The target is the EthD domain-containing protein from Sphingomonas; the sequence shown may be one domain of it.

Target sequence: MTIAFAVPRGRTAGNLAPPPPFEQRIVPPAAPGRGQIMVKFTILLKRKPSLTHDQFVEHHRNIHADLFMSVAVVKATVRRYVQQHALPVELPGMPPVKYDGVTELWFDDVEALERCFSDSEYLQRIRPDEESFLDLHGCDFIVSRENVVKA

Starting design, a nanobody: EVQLVESGGGLVQAGDSLRLSCTASGRDSGFLIAAWFRQAPGKEREFVSVIHRLFVTTDYADSVRGRFSISADSAKNTVYLQMNSLKPEDTAVYYCAVTSNLRNKPYFRESRYDHWGQGTQVTVSS

Co-folded model of the target and the binder:
């Protein structure tokens, strides 16, 4: 677990600061490259041990995606949603792949991310589905900004 | 406004277990982070445990680690503190606190949390 779980045990402040709070000012989604600051939430996914990788992919793609997009706060806050699913590719001398996939979500700012994931409908409808197919304790989470080097 | 109601306190014997509940209600009552604090007579309020629902982590004060367990129920918007192997030194008023802000402030700090319950008394007799 990422940002704050270690903080009560000696982690110092300041190194996990959200994007500047005032970057949440309403900016029309206009021309690319205008300094618009988006926030990306990346989830490195582990499946429940009771599922095969293929069962995880089927649920994530076909069930979870539709549920996720049906919730009002998601429609209002998530600007882009991408799922990645691990391929059975092994590199010689490298450890086995740890994760089954990656979820990427784009928000206007940290406050939009907070609003999405603290929403009552999200917590009541989407979170139980996440618990049904993910080993949430085995997942890792990153809140970040992208630097697009080549589009 | 978010309203927090703790329950489950009481008088028990050393070695017993208790389960505290904290239910959030009201407009926009969802939360990402919940913690339990406690205040013994004549002492400052101290951190007991925290759960982070978005990043799926928990943590505990050293004095309760291994004996207490924090959990949450999304469907009921409720946080629990399971307290096992209770000791007289666990006697305190227990408070629930919640927040949805991801600001970078230590979880053991009271100022981290936006909403607080009124507290529930736990008394552990020898």
């Amino acid at each position: 677990m990422t940002i704050a779980f270690a903080v009560p045990r000696g982690r110092t402040a300041g190194n996990l600061a959200p994007p500047p709070p005032f970057e949440q000012r309403i900016v029309p989604p206009a021309a690319p490259g205008r300094g618009q600051i988006m926030v990306k939430f990346t989830i490195l996914l582990k499946r429940k041990p009771s599922l095969t990788h293929d069962q995880f992919v089927e649920h994530h793609r076909n069930i979870h995606a539709d549920l996720f997009m049906s919730v009002a706060v998601v429609k209002a806050t998530v600007r882009r949603y991408v799922q990645q699913h691990a391929l059975p590719v092994e590199l010689p001398g490298m450890p086995p792949v740890k994760y089954d996939g990656v979820t990427e979500l784009w928000f206007d700012d940290v406050e939009a991310l907070e609003r999405c994931f603290s929403d009552s409908e999200y917590l009541q409808r989407i979170r139980p589905d996440e618990e049904s197919f993910l080993d949430l304790h085995g997942c890792d989470f990153i809140v970040s900004r992208e630097n697009v080097v080549k589009a | 406004e978010v309203q927090l109601v703790e329950s489950g306190g009481g008088l028990v014997q050393a070695g017993d277990s208790l389960r505290l509940s904290c239910t959030a209600s009201g407009r926009d009552s969802g939360f990402l982070i919940a913690a339990w604090f406690r205040q013994a007579p004549g002492k400052e309020r101290e951190f007991v445990s925290v759960i982070h629902r978005l990043f799926v982590t928990t943590d505990y004060a050293d004095s309760v680690r291994g004996r207490f367990s924090i959990s949450a129920d999304s469907a009921k918007n409720t946080v629990y503190l399971q307290m096992n192997s209770l000791k007289p030194e666990d006697t305190a008023v227990y408070y629930c606190a919640v927040t949805s802000n991801l600001r970078n402030k230590p979880y053991f700090r009271e100022s981290r949390y936006d909403h607080w319950g009124q507290g529930t008394q736990v008394t552990v007799s020898s």

Everything said here about structure and binding is computed: the complexes are predicted and then scored at the interface, and nothing has been measured. Residues are numbered sequentially along each chain shown.

## Design 1: Leu32 and Phe108

What happens when p.Leu32Ile/p.Phe108His reshapes one greasy side chain in CDR1 and swaps an aromatic ring in CDR3 for a smaller, more polar one?

Prediction: this design is expected to be a stronger binder than the starting one, so it becomes the working design. Leu32 packs against the target's Phe117 and Ser118. Ile32 keeps both contacts and adds the target's Glu114, while residue 108 has no steady target contact before or after. The binder also shifts its pose. The fuller contact at 32 may help, but the two substitutions arrive together and the gain can't be assigned to either.

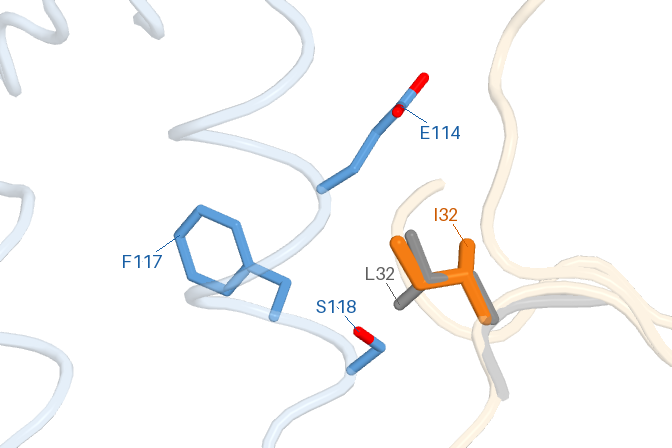
Close-up of p.Leu32Ile, with the old side chain in gray, the new one in orange and the target's Glu114, Phe117 and Ser118 in blue. The close-ups each come from a single predicted structure, whose polar contacts are dashed; some don't hold up in repeat predictions, and the text doesn't count them.

## Design 2: Gly30 and Phe55

Can CDR1 take a large aromatic side chain at 30 while CDR2 trades an aromatic ring for a negative charge at 55, as in p.Gly30Tyr/p.Phe55Glu?

Prediction: binding is far weaker in silico, and the working design stays as it was. Before the change, Phe55 sits against the target's Phe41, Phe141 and Val143, and Gly30 makes only light contact with Ser118, Ser120 and Leu123. Afterwards the model can't place the binder with confidence, so there are no new contacts to compare. A likely reason is that a charged glutamate suits a greasy patch poorly, although Tyr30 may share the blame.

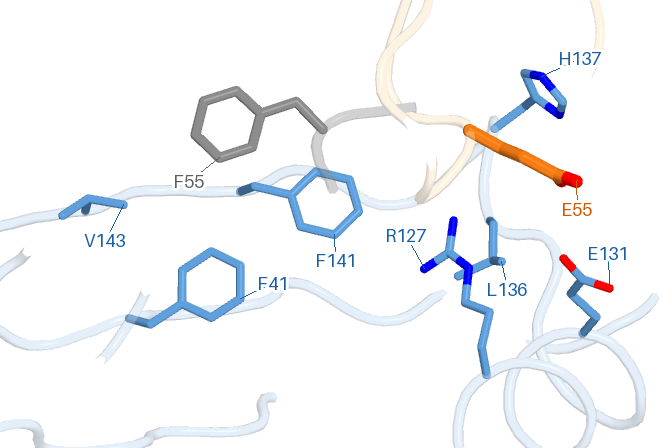
Close-up of p.Phe55Glu, laid onto the earlier design's pose, with the target's Phe41, Arg127, Glu131, Leu136, His137, Phe141 and Val143.

## Design 3: Pro106

Pro106 lies in CDR3 and has no steady contact with the target. Does p.Pro106Gly, which replaces the stiffest residue with the most flexible, matter at all?

Prediction: it does, and this design outperforms the working design in silico and replaces it. Gly106 doesn't touch the target steadily either, but the pose shifts and another CDR3 residue benefits. The binder's Arg103 now packs on the target's Val110 and Glu111 and forms a salt bridge with Glu111. Since this is the only substitution, the gain belongs to it, and the added flexibility plausibly lets the loop bring Arg103 into place.

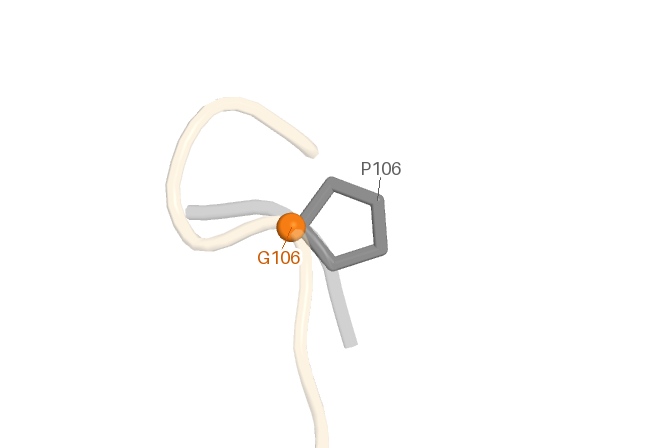
Close-up of p.Pro106Gly, with the old binder laid onto the new pose; no target residue is close enough to be drawn.

## Design 4: Asp28 and Ser29

How does the start of CDR1 respond when p.Asp28Gly/p.Ser29Leu removes a negative charge and puts a greasy side chain in place of a small polar one?

Prediction: the design underperforms the working design in silico and is set aside. The contacts alone would not suggest this. Gly28 lightly touches the target's Ser120, Leu29 adds a light touch on Ser118 to the one on Ser120, and Gly30 gains a backbone-to-backbone hydrogen bond with Ser118 as the pose shifts. One possibility is that leucine gains little beside polar serines, but the pair can't be separated.

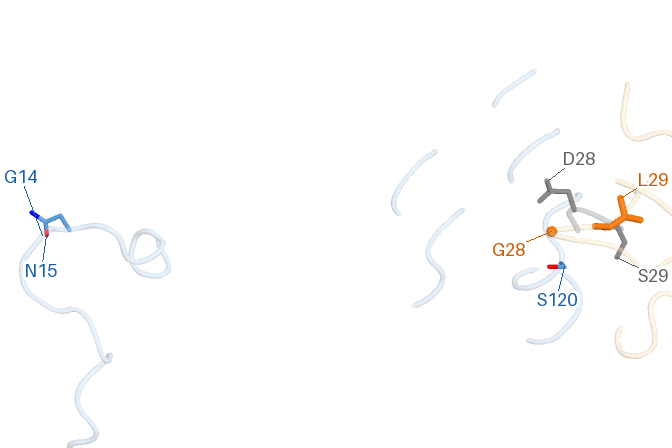
Close-up of p.Asp28Gly/p.Ser29Leu, with the target's Gly14, Asn15 and Ser120.

## Design 5: Val56 and Thr57

Would more aromatic surface in CDR2 be useful, as p.Val56Trp/p.Thr57Tyr provides?

Prediction: no, this is expected to be a far weaker binder, and the working design stands. Val56 packs on the target's Leu136, His137 and Phe141. Trp56 keeps Leu136, picks up Arg127 and makes a hydrogen bond to His137 through its own backbone, but it loses the packing on Phe141. Residue 57 has no steady target contact in either version. The pose moves as well, perhaps because tryptophan is too bulky for the space valine fills, though Tyr57 may contribute.

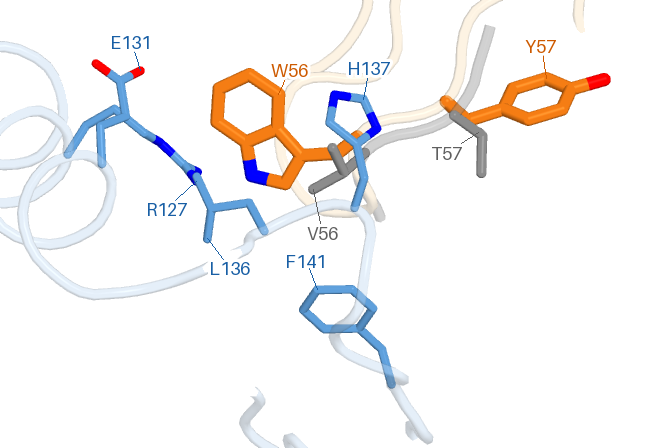
Close-up of p.Val56Trp/p.Thr57Tyr, with the target's Arg127, Glu131, Leu136, His137 and Phe141.

## Design 6: Arg53 and Thr99

In p.Arg53Ser/p.Thr99Arg, a positive charge leaves CDR2 and another appears in CDR3. Is the exchange neutral?

Prediction: binding is weaker than for the working design, which is kept. Position 53 holds its hydrogen bond to the target's Arg127 throughout, because the binder's backbone makes it, and residue 99 has no steady contact before or after. The visible loss is at Ser74, in the framework, which no longer packs on Arg127 or hydrogen-bonds to Glu131 once the pose shifts. Those lost contacts may account for the drop, but which substitution causes them is unclear.

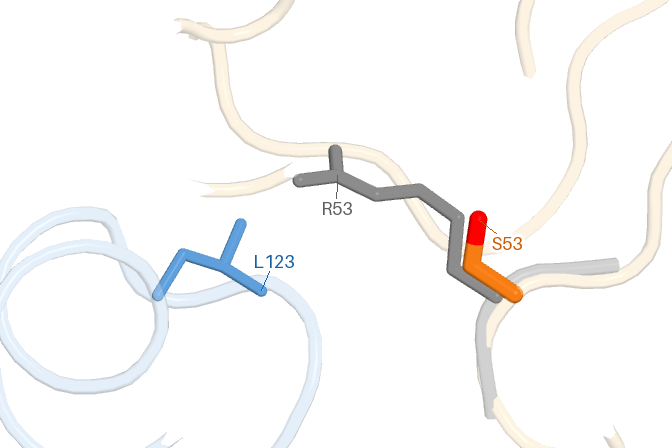
Close-up of p.Arg53Ser, with the target's Leu123.

## Design 7: Ile32 and Asn101

What if CDR1 returns to leucine at 32 while a CDR3 asparagine is trimmed to serine, giving p.Ile32Leu/p.Asn101Ser?

Prediction: the result is expected to be a weaker binder, and Ile32 and Asn101 both remain in the working design. Leu32 still packs on the target's Phe117 and Ser118 but gives up Glu114. Residue 101 brushes Glu114 either way. With the shift in pose, the binder's Arg103 also loses its packing on Glu111 and the salt bridge there. Losing that pairing of opposite charges is a reasonable explanation, with neither substitution singled out.

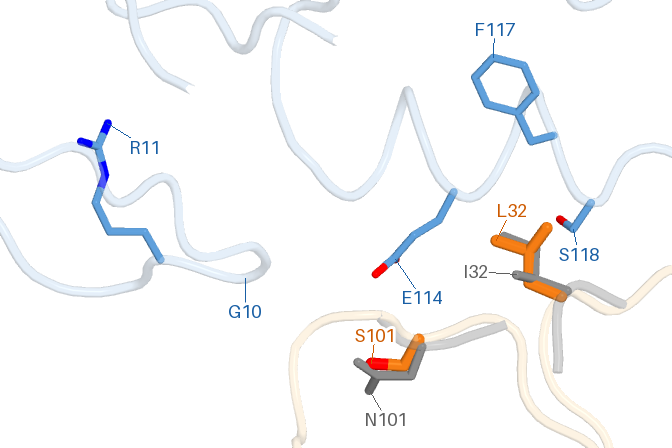
Close-up of p.Ile32Leu/p.Asn101Ser, with the target's Gly10, Arg11, Glu114, Phe117 and Ser118.

## Design 8: Gly30 and Ser100

Does a longer polar side chain at Gly30 in CDR1, together with an aromatic one at Ser100 in CDR3, add useful reach? The design is p.Gly30Gln/p.Ser100Tyr.

Prediction: it falls far behind the working design in silico and is not carried forward. Beforehand, the backbone of Gly30 hydrogen-bonds to the target's Ser120, and Ser100 lightly touches Glu114 and Ser118. Afterwards no reliable placement emerges, so the fate of these contacts is unknown. Both substitutions add bulk close to the target, which may be the difficulty.

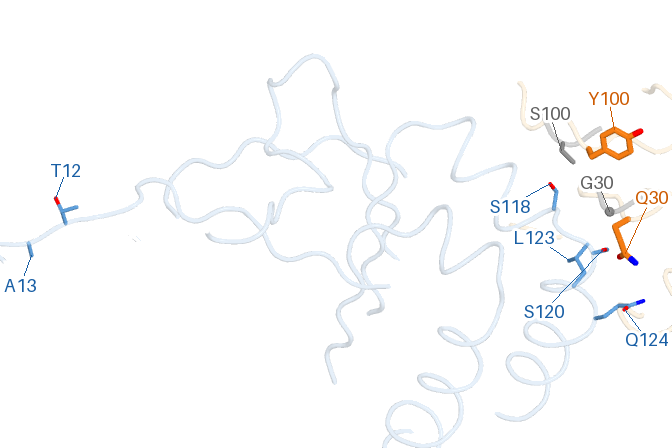
Close-up of p.Gly30Gln/p.Ser100Tyr, with the target's Thr12, Ala13, Ser118, Ser120, Leu123 and Gln124.

## Design 9: Asp28

Asp28 in CDR1 has no steady target contact. Can p.Asp28Val, a lone swap of a charged side chain for a greasy one, be made freely?

Prediction: it cannot, as binding is far weaker and the working design keeps Asp28. With a single substitution, the effect is clearly its own, yet the contacts don't explain it: the aspartate touches nothing steadily, and the valine version has no trustworthy pose to inspect. A residue away from the interface can still matter to the prediction.

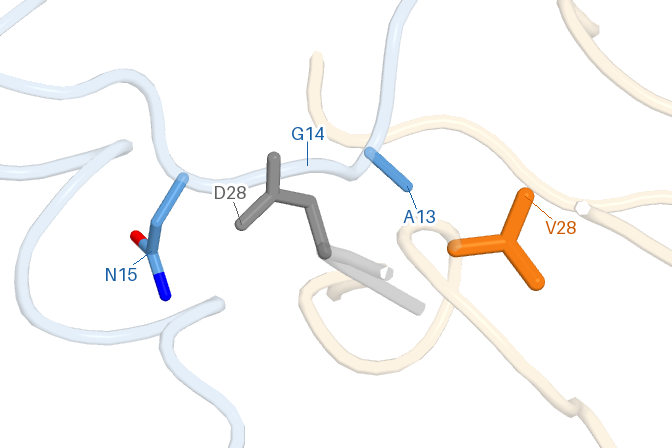
Close-up of p.Asp28Val, laid onto the earlier design's pose, with the target's Ala13, Gly14 and Asn15.

## Design 10: Leu54 and Leu102

Two leucines change here, one in CDR2 and one in CDR3: p.Leu54Ile/p.Leu102Ala. How much do their exact shapes count?

Prediction: a great deal, taken together. This is expected to be a much weaker binder, and both leucines stay. Leu54 packs on the target's Phe41 and Phe117, while Leu102 packs on Glu114 and hydrogen-bonds to it through its backbone. The altered design gives no confident pose. Alanine offers much less surface for packing, which may be part of the cause, but the role of Ile54 can't be separated.

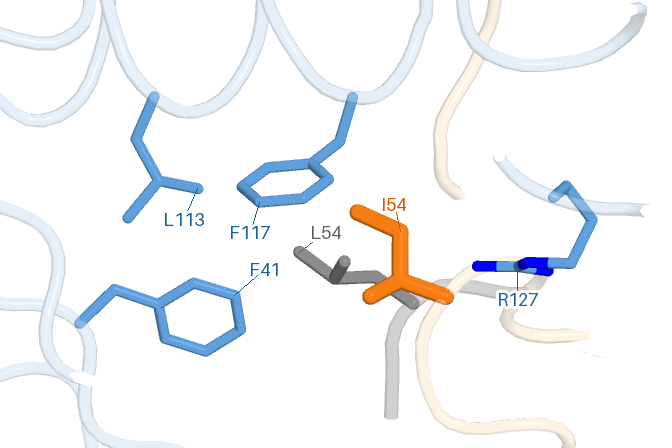
Close-up of p.Leu54Ile, with the target's Phe41, Leu113, Phe117 and Arg127.

## Design 11: Phe31 and Asp114

Is an aromatic ring needed at 31 in CDR1, and a negative charge at 114 in CDR3? The test is p.Phe31Met/p.Asp114Asn.

Prediction: the design does far worse than the working design in silico, so neither substitution is kept. Phe31 makes only slight contact with the target's Ser118 and Leu123, and Asp114 has no steady contact. With the new version left unplaced by the model, the contacts offer little explanation. Methionine lacks the ring and asparagine lacks the charge, and either loss could matter.

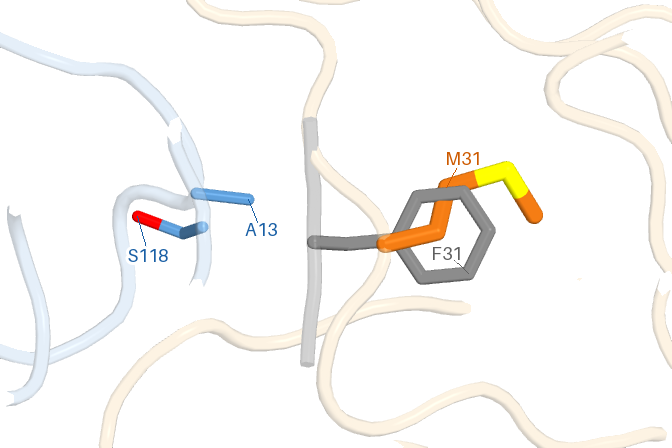
Close-up of p.Phe31Met, laid onto the earlier design's pose, with the target's Ala13 and Ser118.

## Design 12: Arg53 and Thr57

CDR2 changes again with p.Arg53Gln/p.Thr57Ser. What does an uncharged but still polar side chain at 53 do, beside a slightly smaller one at 57?

Prediction: binding is stronger, and this becomes the working design. Gln53 keeps the backbone hydrogen bond to the target's Arg127, and residue 57 still has no steady contact. The difference shows at the binder's Ser74, whose side chain gives up Glu131, hydrogen-bonds to the backbone of the target's Leu123 and packs on that residue. This new footing may explain the gain. Losing the charge at 53 is not a sufficient reason, since Ser53 lost it too, in a design that fared worse.

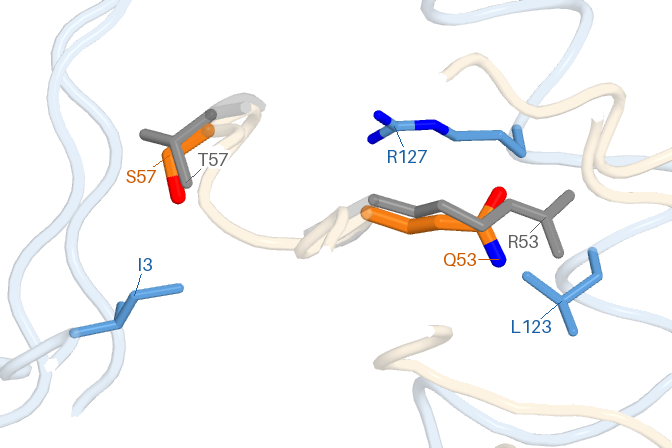
Close-up of p.Arg53Gln/p.Thr57Ser, with the target's Ile3, Leu123 and Arg127.

## Design 13: His52 and Arg112

Neither His52 in CDR2 nor Arg112 in CDR3 has a steady target contact. Does the mild pair p.His52Asn/p.Arg112Lys register?

Prediction: hardly, as predicted binding is about the same and the working design is retained. The pose shifts, but neither new residue gains a steady contact. Lysine preserves the positive charge of arginine, and asparagine remains polar, which fits a near-neutral result.

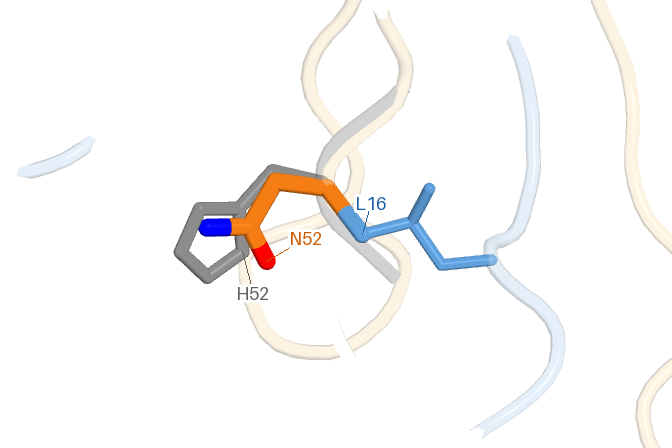
Close-up of p.His52Asn, with the old binder laid onto the new pose and the target's Leu16.

## Design 14: Gly30 and Tyr107

Does a greasy side chain suit position 30 in CDR1, with a larger aromatic at 107 in CDR3, as in p.Gly30Leu/p.Tyr107Trp?

Prediction: this is expected to be a far weaker binder, and the working design is unchanged. Gly30 lightly touches the target's Ser118, Ser120 and Leu123, and Tyr107 touches nothing steadily. The new version settles into no dependable pose. Added bulk at 30 is again a possible cause, though Trp107 came with it.

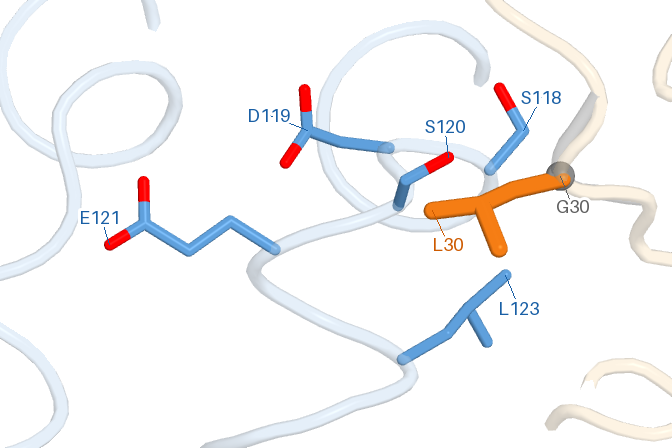
Close-up of p.Gly30Leu, laid onto the earlier design's pose, with the target's Ser118, Asp119, Ser120, Glu121 and Leu123.

## Design 15: Ile32 and Phe55

What follows if p.Ile32Thr/p.Phe55Glu makes CDR1 more polar at 32 and places a negative charge in CDR2 at 55?

Prediction: binding is far weaker, and the working design holds. Ile32 packs on the target's Glu114, Phe117 and Ser118, and Phe55 on Phe41, Phe141 and Val143. Once both are replaced, the model has no confident placement. Both substitutions reduce greasy character where the binder packs, a likely reason that leaves their shares undivided.

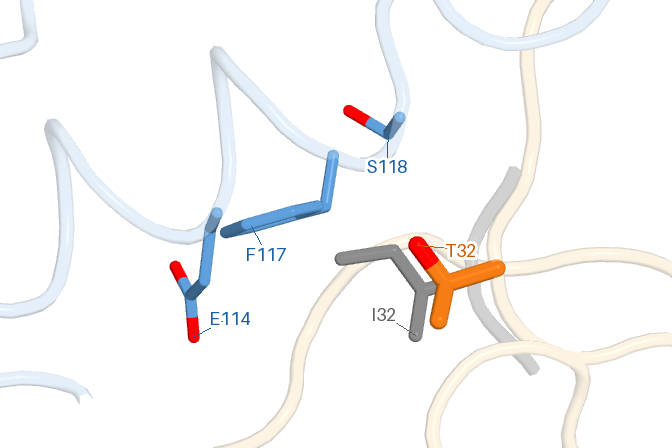
Close-up of p.Ile32Thr, with the target's Glu114, Phe117 and Ser118.

## The best design

The best design overall is the one from Design 12, carrying p.Leu32Ile/p.Arg53Gln/p.Thr57Ser/p.Pro106Gly/p.Phe108His. Its predicted binding is far stronger than that of the starting design.

Final design: EVQLVESGGGLVQAGDSLRLSCTASGRDSGFIIAAWFRQAPGKEREFVSVIHQLFVSTDYADSVRGRFSISADSAKNTVYLQMNSLKPEDTAVYYCAVTSNLRNKGYHRESRYDHWGQGTQVTVSS

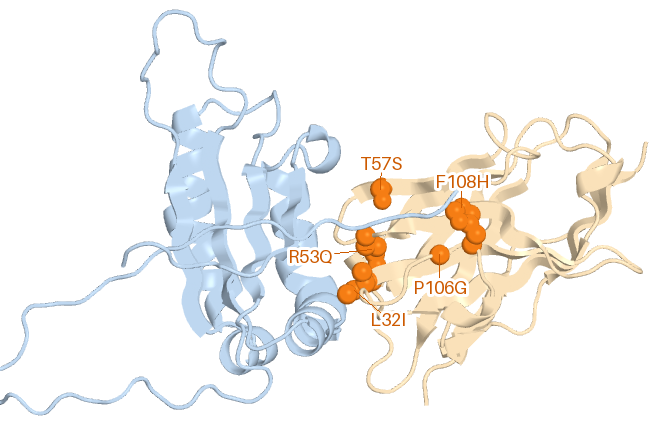
The whole final complex, with the target in pale blue, the binder in pale orange and the side chains that differ from the start as orange spheres.

## What this target wants from a binder

The predictions favor a greasy CDR2 centered on Leu54, Phe55 and Val56, which meets the target's Phe41, Phe117, Leu136, His137, Phe141 and Val143. Position 55 calls for an aromatic, uncharged side chain: both designs with glutamate there did far worse, each with a partner change. At 56, a compact greasy residue looks safer than tryptophan.

In CDR1, isoleucine is favored at 32, where it reaches Glu114 as well as Phe117 and Ser118. Glycine is the safest choice at 30, since tyrosine, glutamine and leucine all accompanied large losses, though never alone. Asp28 is best kept: valine alone was costly, and glycine did worse alongside another change.

In CDR3, Leu102 packs on Glu114, and a positive charge at 103 can pair with the target's Glu111. Glycine at 106 supports that pairing without touching the target. At 53, glutamine is favored over arginine, with some doubt because Ser57 came with it, and a small polar Ser74 can hydrogen-bond to the backbone of Leu123.

The things to avoid are charge in the greasy CDR2 patch, bulk at 30 or 56, and the assumption that a residue without target contacts is free to change.